# Side-chain preferences of a minibinder against a DUF4265 domain-containing protein

The surface covered by the binder spanned several strands of a DUF4265 domain-containing protein from Actinomycetes, together with neighbouring loops and helices. It included an aromatic patch, an acidic flank and the N-terminal segment of the chain.

Target sequence: MGGTALQVLSPYTVERVEPILIEEMFAEGLTRYGPDPSYWHCADGLPFGYDLQKPDVEIDPEELQLVLRATGRQMRCDIGIHIFVSDLAGRPVLARVAQRVARRCDGWVFVEFHDRPSTDLLDHLCGVGRCVRVDDAVYLDAQAMAAWITHPQFHVVK

Starting sequence of the 93-residue minibinder: SKAELEKEVAAILVAKGEELRKSGKSDEELKAIAEEILEELAEEKLKEFPGLSRRMVREVVRLFVTMMPLQLLMPDEELAAHIARKEANANEP

Predicted starting complex, target first:
Amino acid sequence: MGGTALQVLSPYTVERVEPILIEEMFAEGLTRYGPDPSYWHCADGLPFGYDLQKPDVEIDPEELQLVLRATGRQMRCDIGIHIFVSDLAGRPVLARVAQRVARRCDGWVFVEFHDRPSTDLLDHLCGVGRCVRVDDAVYLDAQAMAAWITHPQFHVVK
Amino acid sequence: SKAELEKEVAAILVAKGEELRKSGKSDEELKAIAEEILEELAEEKLKEFPGLSRRMVREVVRLFVTMMPLQLLMPDEELAAHIARKEANANEP
């Protein structure tokens, strides 16, 4: 009963991010499930959702300081976008929503990899856009994330 | 491990979800209960799984707890299809 999630950090407030996220979810063809804005579906019934939190709820202070130093911006919103099932069909949709939200909210997508990413891969992505390395994971800005989505090795870790 | 955490959280929330499905509580009440469960369960599992990061433990608990109200509101035939899809995908990386 696992799911798959992507996280986007933004210097925008939760109140500013939420309408933008909703617009991008509609733009991907997602629809709401009932009156609760947190529950959505795609056309084939794949269940999506989101959570908006202050960054320090889930993220360690050391990581937030690293992001602050690297970007010069205090992160004010932790944008969680998720599918409630683990299937592969929803992962590209998840990634595209995350990328477009990052573009509109000055956001940084937290990307993990199945294996430690090669220096060639990171050099490519971080040459296209900006990156903040965190151990074996990386925060990608919207341009770098777009390059990742179209990369032959693209994947989303469960 | 994350898989062990997921298995424990899922078992707890299936049991609670079934109980709450029968309770007749309003959507607002169910959502408030889910938020309380999230905080309590996350704190408990952080202590039980000290080798897992705070981000990982909280993410797992949050995803399962968020799903619980959706399952409570879903018509039975839709819920069955949802469960079958999740079971078919359980071993995806």

Helix 3 of the binder lay across the target's strands, while helix 4 and the tail followed the target's V85 to R91 stretch. All structures and effects on binding were computed, and none was measured experimentally. Each mutation was made in the working design, meaning the best binder so far, and judged against it.

## The aromatic patch and its rim

In terms of binding the target, M67D presumably made the binder far superior to the starting design, and it was carried forward. Aspartate rested against the target's F84, as methionine had. Elsewhere, binder E6 gained a salt bridge to target K158, binder E59 met target A5, and binder A90 formed a backbone hydrogen bond with target M1. The local contact did not explain the gain, which may have reflected a change in how the binder sat.

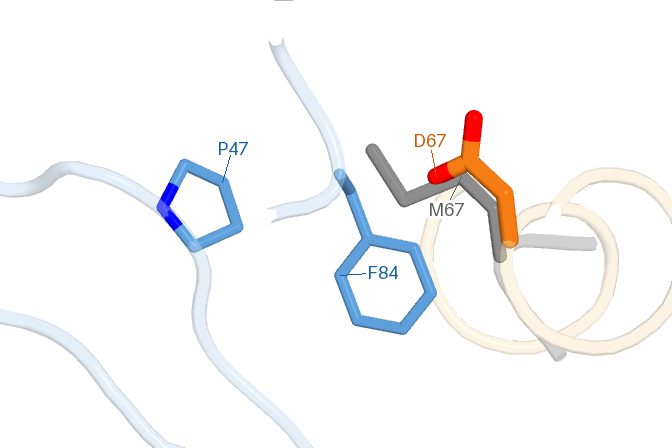
M67D, with the old side chain in gray, the new one in orange and the target's P47 and F84 in blue. Dashes in these pictures mark polar contacts in a single prediction; the description keeps to bonds found in a majority of the models.

D67N was predicted to render the binder far less potent than the working design. Where aspartate had lain against the target's F84, the asparagine mutant could not be placed reliably. Since the two side chains are nearly the same shape, the negative charge probably mattered.

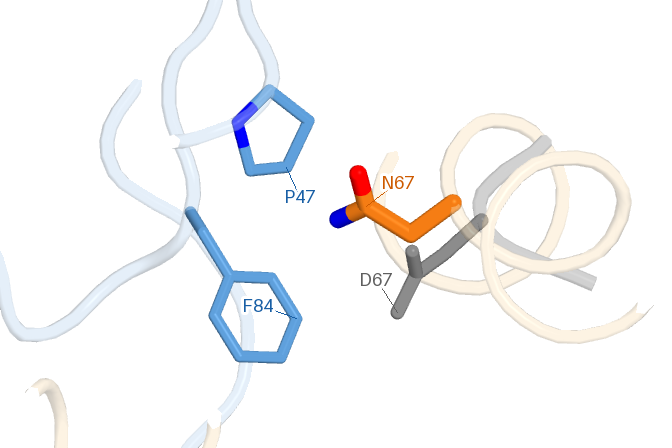
D67N beside the target's P47 and F84.

The R85Y mutant was expected to bind less tightly than the working design. On helix 4, tyrosine preserved arginine's packing against the target's L46 and V85 and added a hydrogen bond to its D87, which lost contact with binder N89. A positive side chain may have better suited a rim bearing the target's D44 and D87.

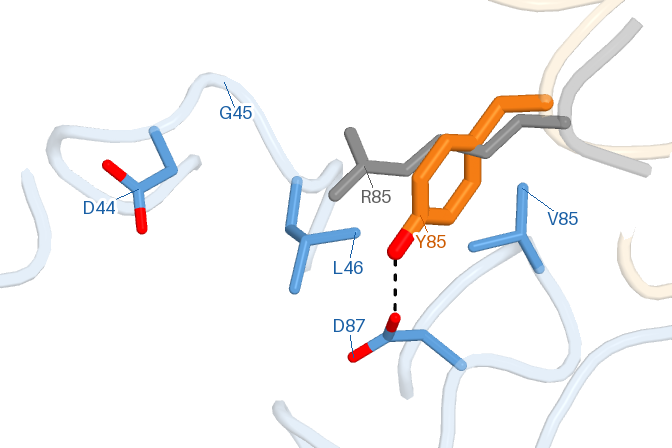
R85Y among the target's D44, L46, V85 and D87.

In the predictions, M74Y performed far worse than the working design. This loop methionine had only grazed the target's Y33, yet with tyrosine no dependable binding arrangement emerged. A rigid ring may have been harder to accommodate than a flexible chain.

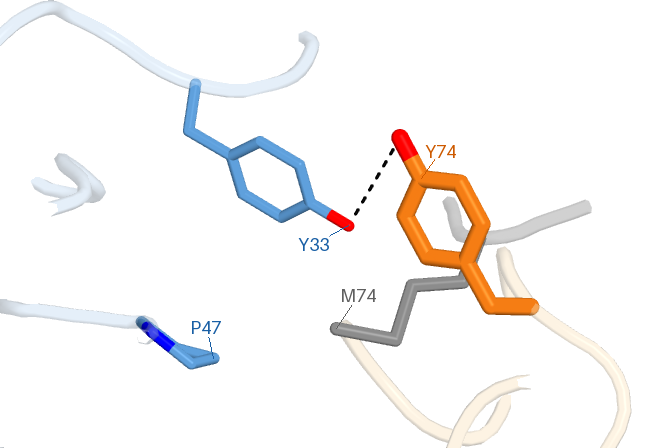
M74Y near the target's Y33 and P47.

## The acidic flank and the loop contacts

R62P presumably left the binder far inferior to the working design. From helix 3, arginine had formed salt bridges with the target's D51 and E58, whereas the mutant had no well-defined placement. Proline removed the charge and, lacking a backbone amide hydrogen, probably disturbed the helix as well.

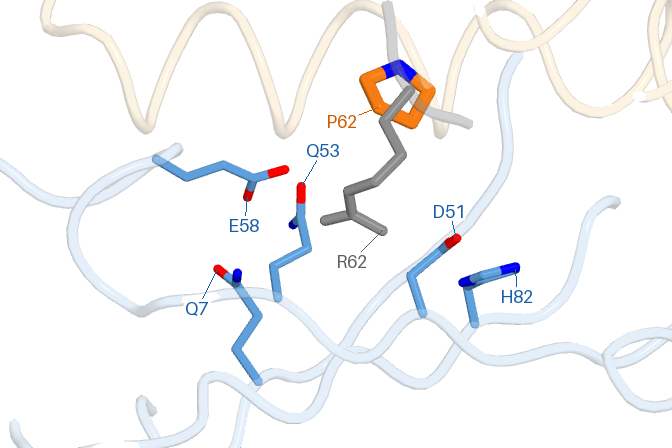
R62P laid onto the earlier design's pose, with the target's D51, E58 and H82.

N89T appeared in the calculations to make the binder much less potent. Asparagine on helix 4 had lain against the target's S86 and D87, while threonine shifted to its V85 and S86, and binder A90 lost its bond to target M1. Branching close to the backbone may have fitted poorly against this loop.

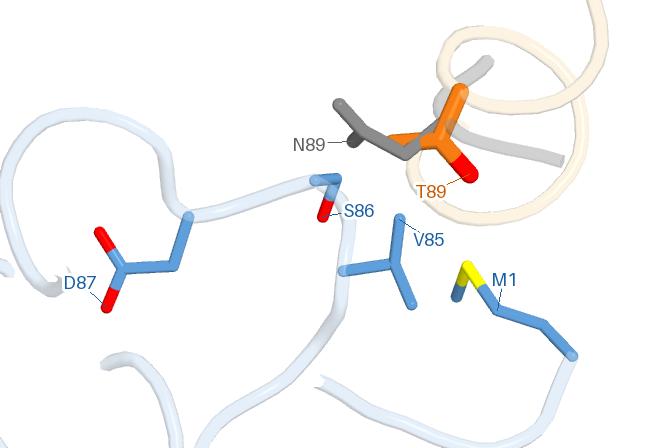
N89T beside the target's V85, S86 and D87.

The R54A mutant was predicted to bind less tightly than the working design. Early in helix 3, arginine had hydrogen-bonded to the backbone of target V57 and leaned on target E58. Alanine made no lasting contact, and binder R58 also let go of target V57, suggesting that a larger side chain steadied this end of the helix.

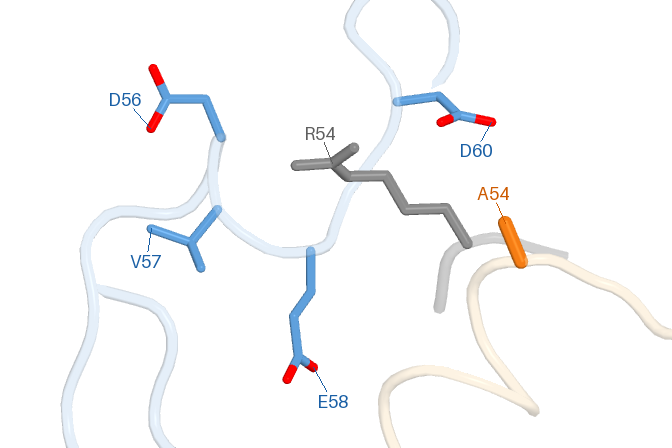
R54A facing the target's D56, V57, E58 and D60.

Against the modelled target, D67F fared far worse than the working design. Phenylalanine extended the packing from the target's F84 to its P47 and V85, but binder P69 parted from target Y39 and binder R85 from target V85. The ring seemingly won its contacts at the expense of others nearby.

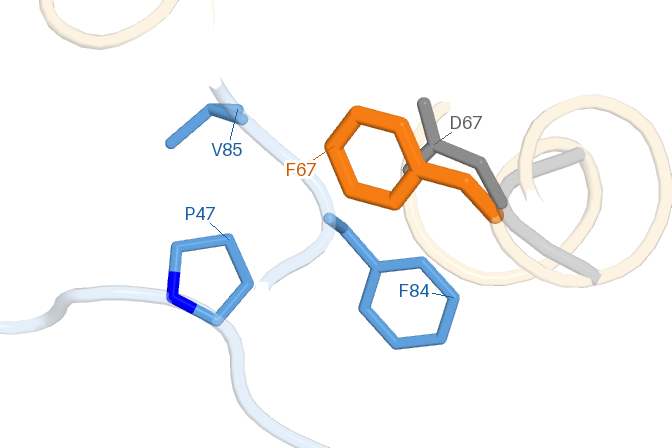
D67F with the target's P47, F84 and V85.

For binding, A10P was presumably inferior to the working design. Alanine on helix 1 had touched the target's M1, which proline failed to hold, and binder A90 lost its bond to the same residue. Distortion of the helix may have contributed.

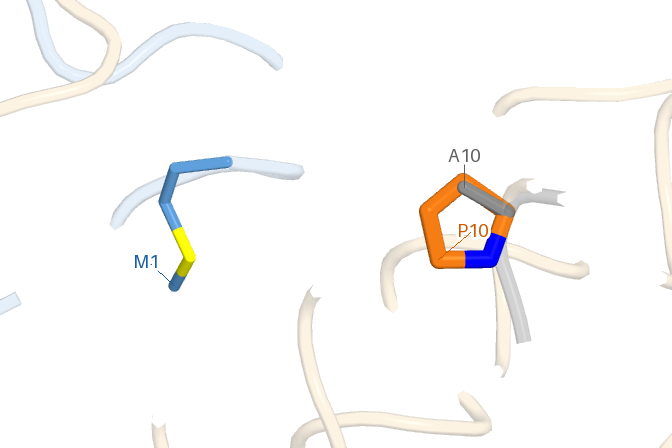
A10P near the target's M1.

R58V was computed to render the binder less potent than the working design. On helix 3, valine still touched the target's E58 but gave up arginine's packing and backbone hydrogen bond with target V57. Binder E59 also came close to target E58, a pairing of like charges that was probably unfavorable.

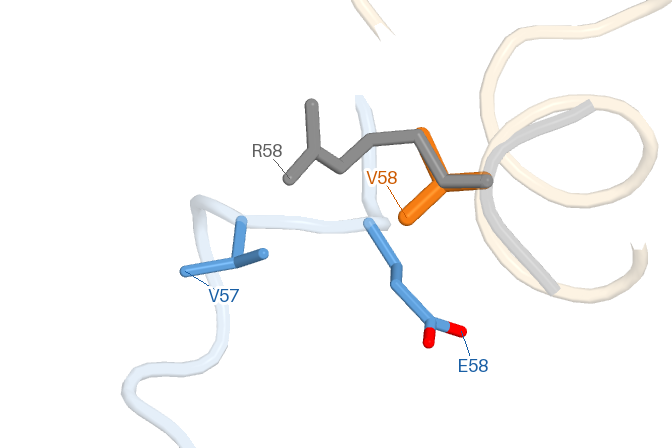
R58V beside the target's V57 and E58.

The R62N mutant was expected to hold the target less tightly. Asparagine offered a hydrogen bond to the target's D51 in place of salt bridges to its D51 and E58. Together with the proline result, this suggested that the acidic flank called for a long, positive side chain here.

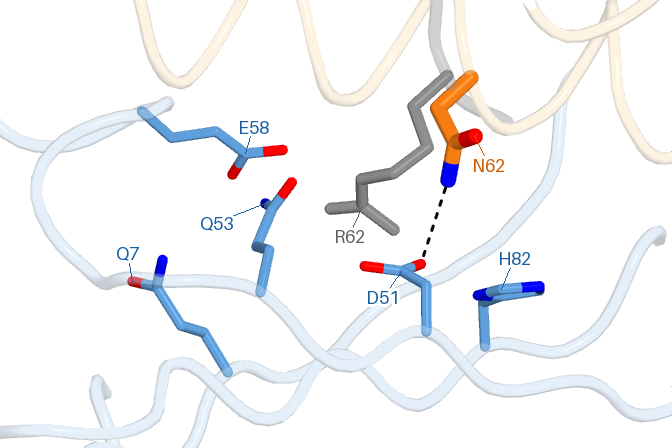
R62N among the target's Q7, D51, Q53, E58 and H82.

N89E performed far worse than the working design in the calculations. Glutamate retained asparagine's contact with target S86 but lost target D87, and the bond from binder A90 to target M1 again disappeared. Charge repulsion was possible, but neutral threonine had lost the same contacts, pointing to a need for asparagine's particular shape and polarity.

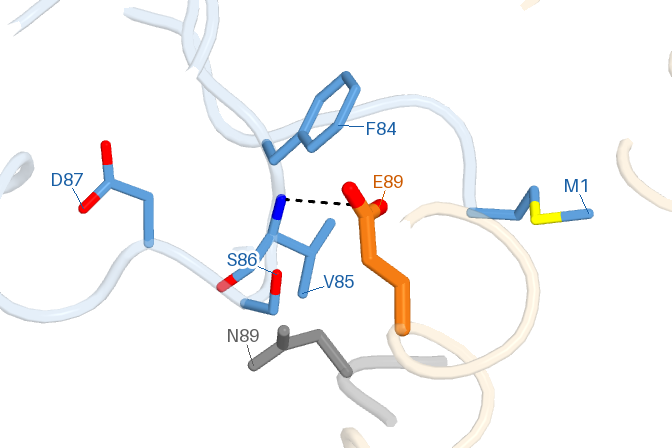
N89E with the target's M1, V85, S86 and D87.

R54G presumably made the binder inferior to the working design. Glycine kept none of arginine's hold on the target's V57 and E58, and binder R55 lost its hydrogen bond to target Y139. As with alanine, missing side-chain packing was a plausible cause.

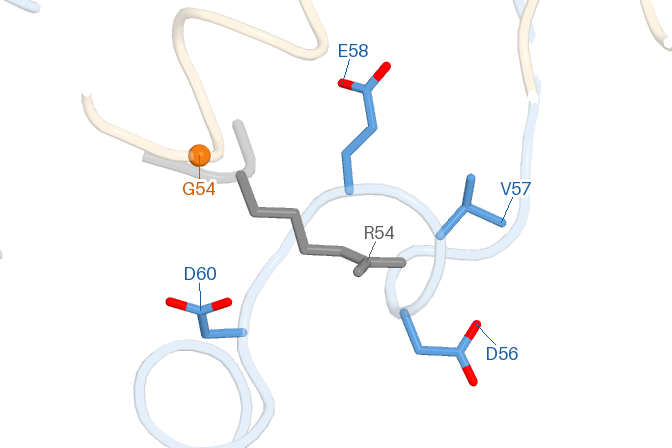
R54G facing the target's D56, V57, E58 and D60.

## The ends of helix 3 and the binder's loops

P69H was predicted to render the binder far more potent, and M67D/P69H became the working design. Late in helix 3, histidine kept proline's packing against the target's Y39 and added a hydrogen bond to it. Binder D67 now bonded to the backbone of target G2, and both it and binder M68 met target M1, although some contacts were lost, including the bridge from binder E6 to target K158. The new bond and a more regular helix may both have helped.

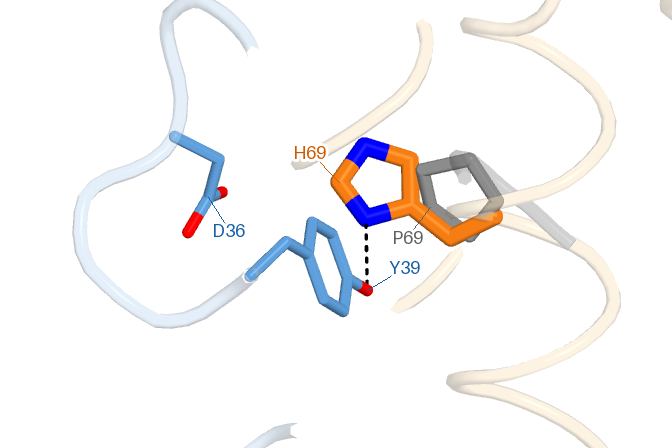
P69H beside the target's D36 and Y39.

The H69L mutant was expected to bind less tightly than this working design. Leucine merely brushed the target's Y39, without the hydrogen bond, and binder D67 lost its bond to target G2. Because leucine suits helices well, histidine's advantage probably went beyond the removal of proline.

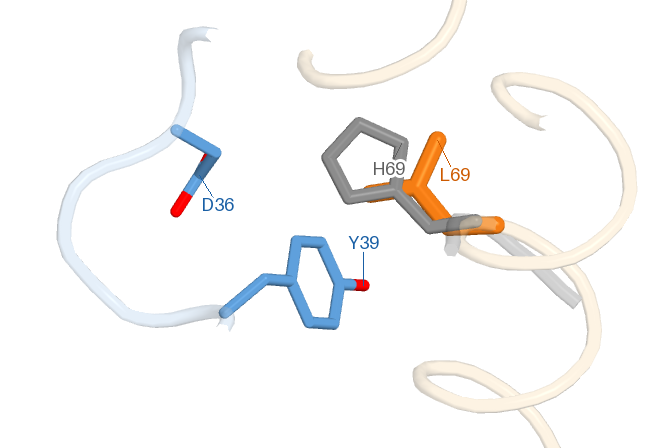
H69L beside the target's D36 and Y39.

In predicted binding, E92Y performed on par with the working design and was not retained. In the tail, tyrosine lay against the target's L88 as glutamate had, but the backbone hydrogen bond to target K158 was lost. Neither that bond nor the charge seemed essential.

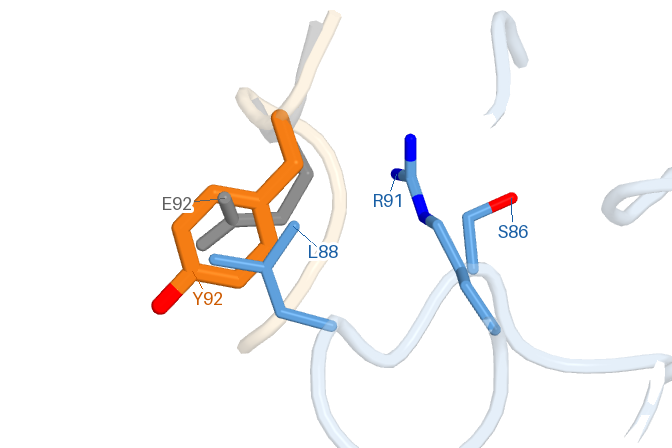
E92Y near the target's S86, L88 and R91.

M74W presumably made the binder far inferior to the working design. Methionine had only skimmed the target's Y33 and P47, whereas tryptophan pressed against both and reached target L46 and F84. However, binder T66 lost its backbone hydrogen bond to target Y39, and binder K2 and A10 lost their contacts. As with tyrosine, a bulky ring may have pushed the binder out of position.

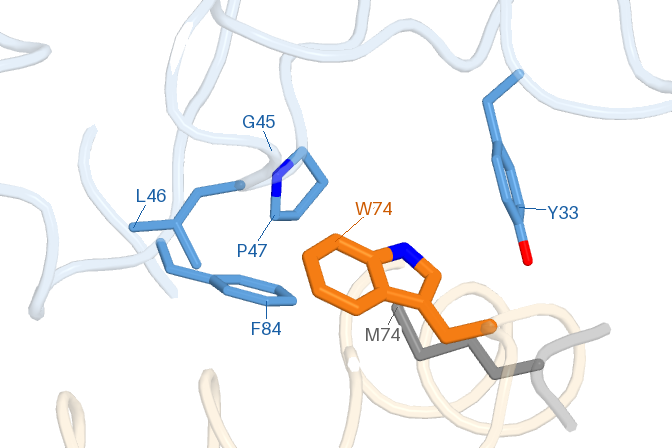
M74W among the target's Y33, L46, P47 and F84.

R54I was computed to leave the binder about as potent as the working design, and arginine was kept. Isoleucine lacked the hydrogen bond to target V57 but still rested on target E58. Since alanine and glycine had lost both contacts, albeit before P69H was introduced, packing appeared to matter more here than charge.

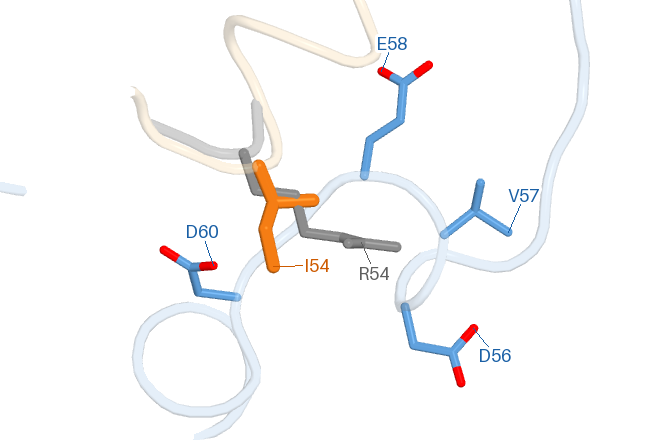
R54I facing the target's D56, V57, E58 and D60.

## The interface as a whole

The best design in the series was M67D/P69H, which was predicted to bind far better than the starting design.

Final sequence: SKAELEKEVAAILVAKGEELRKSGKSDEELKAIAEEILEELAEEKLKEFPGLSRRMVREVVRLFVTDMHLQLLMPDEELAAHIARKEANANEP

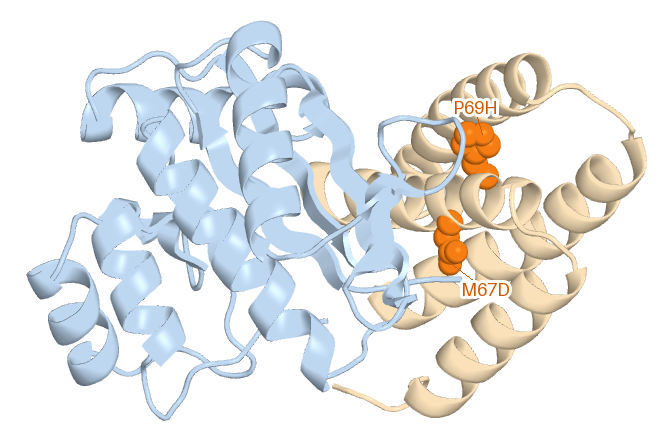
The final complex, with the target in pale blue, the binder in pale orange and the M67D and P69H side chains as orange spheres.

The predictions favored an interface carried by helix 3 and supported by helix 4. Beside the aromatic patch, they preferred a small, negative aspartate at binder position 67 and a histidine at 69 able to hydrogen-bond to the target's Y39. Along the acidic flank, they favored arginine at binder positions 58 and 62, while 54 seemed to need only enough bulk to reach the target's E58. On helix 4, R85 and N89 were preferred over the replacements tried, whereas the tail accepted tyrosine at 92.

The predictions disfavored proline at the binder's helical positions 10, 62 and 69, very small residues at 54, and aromatic rings at 67 and 74. Larger side chains that added local contacts often cost the binder others elsewhere, and those designs were predicted to bind less well.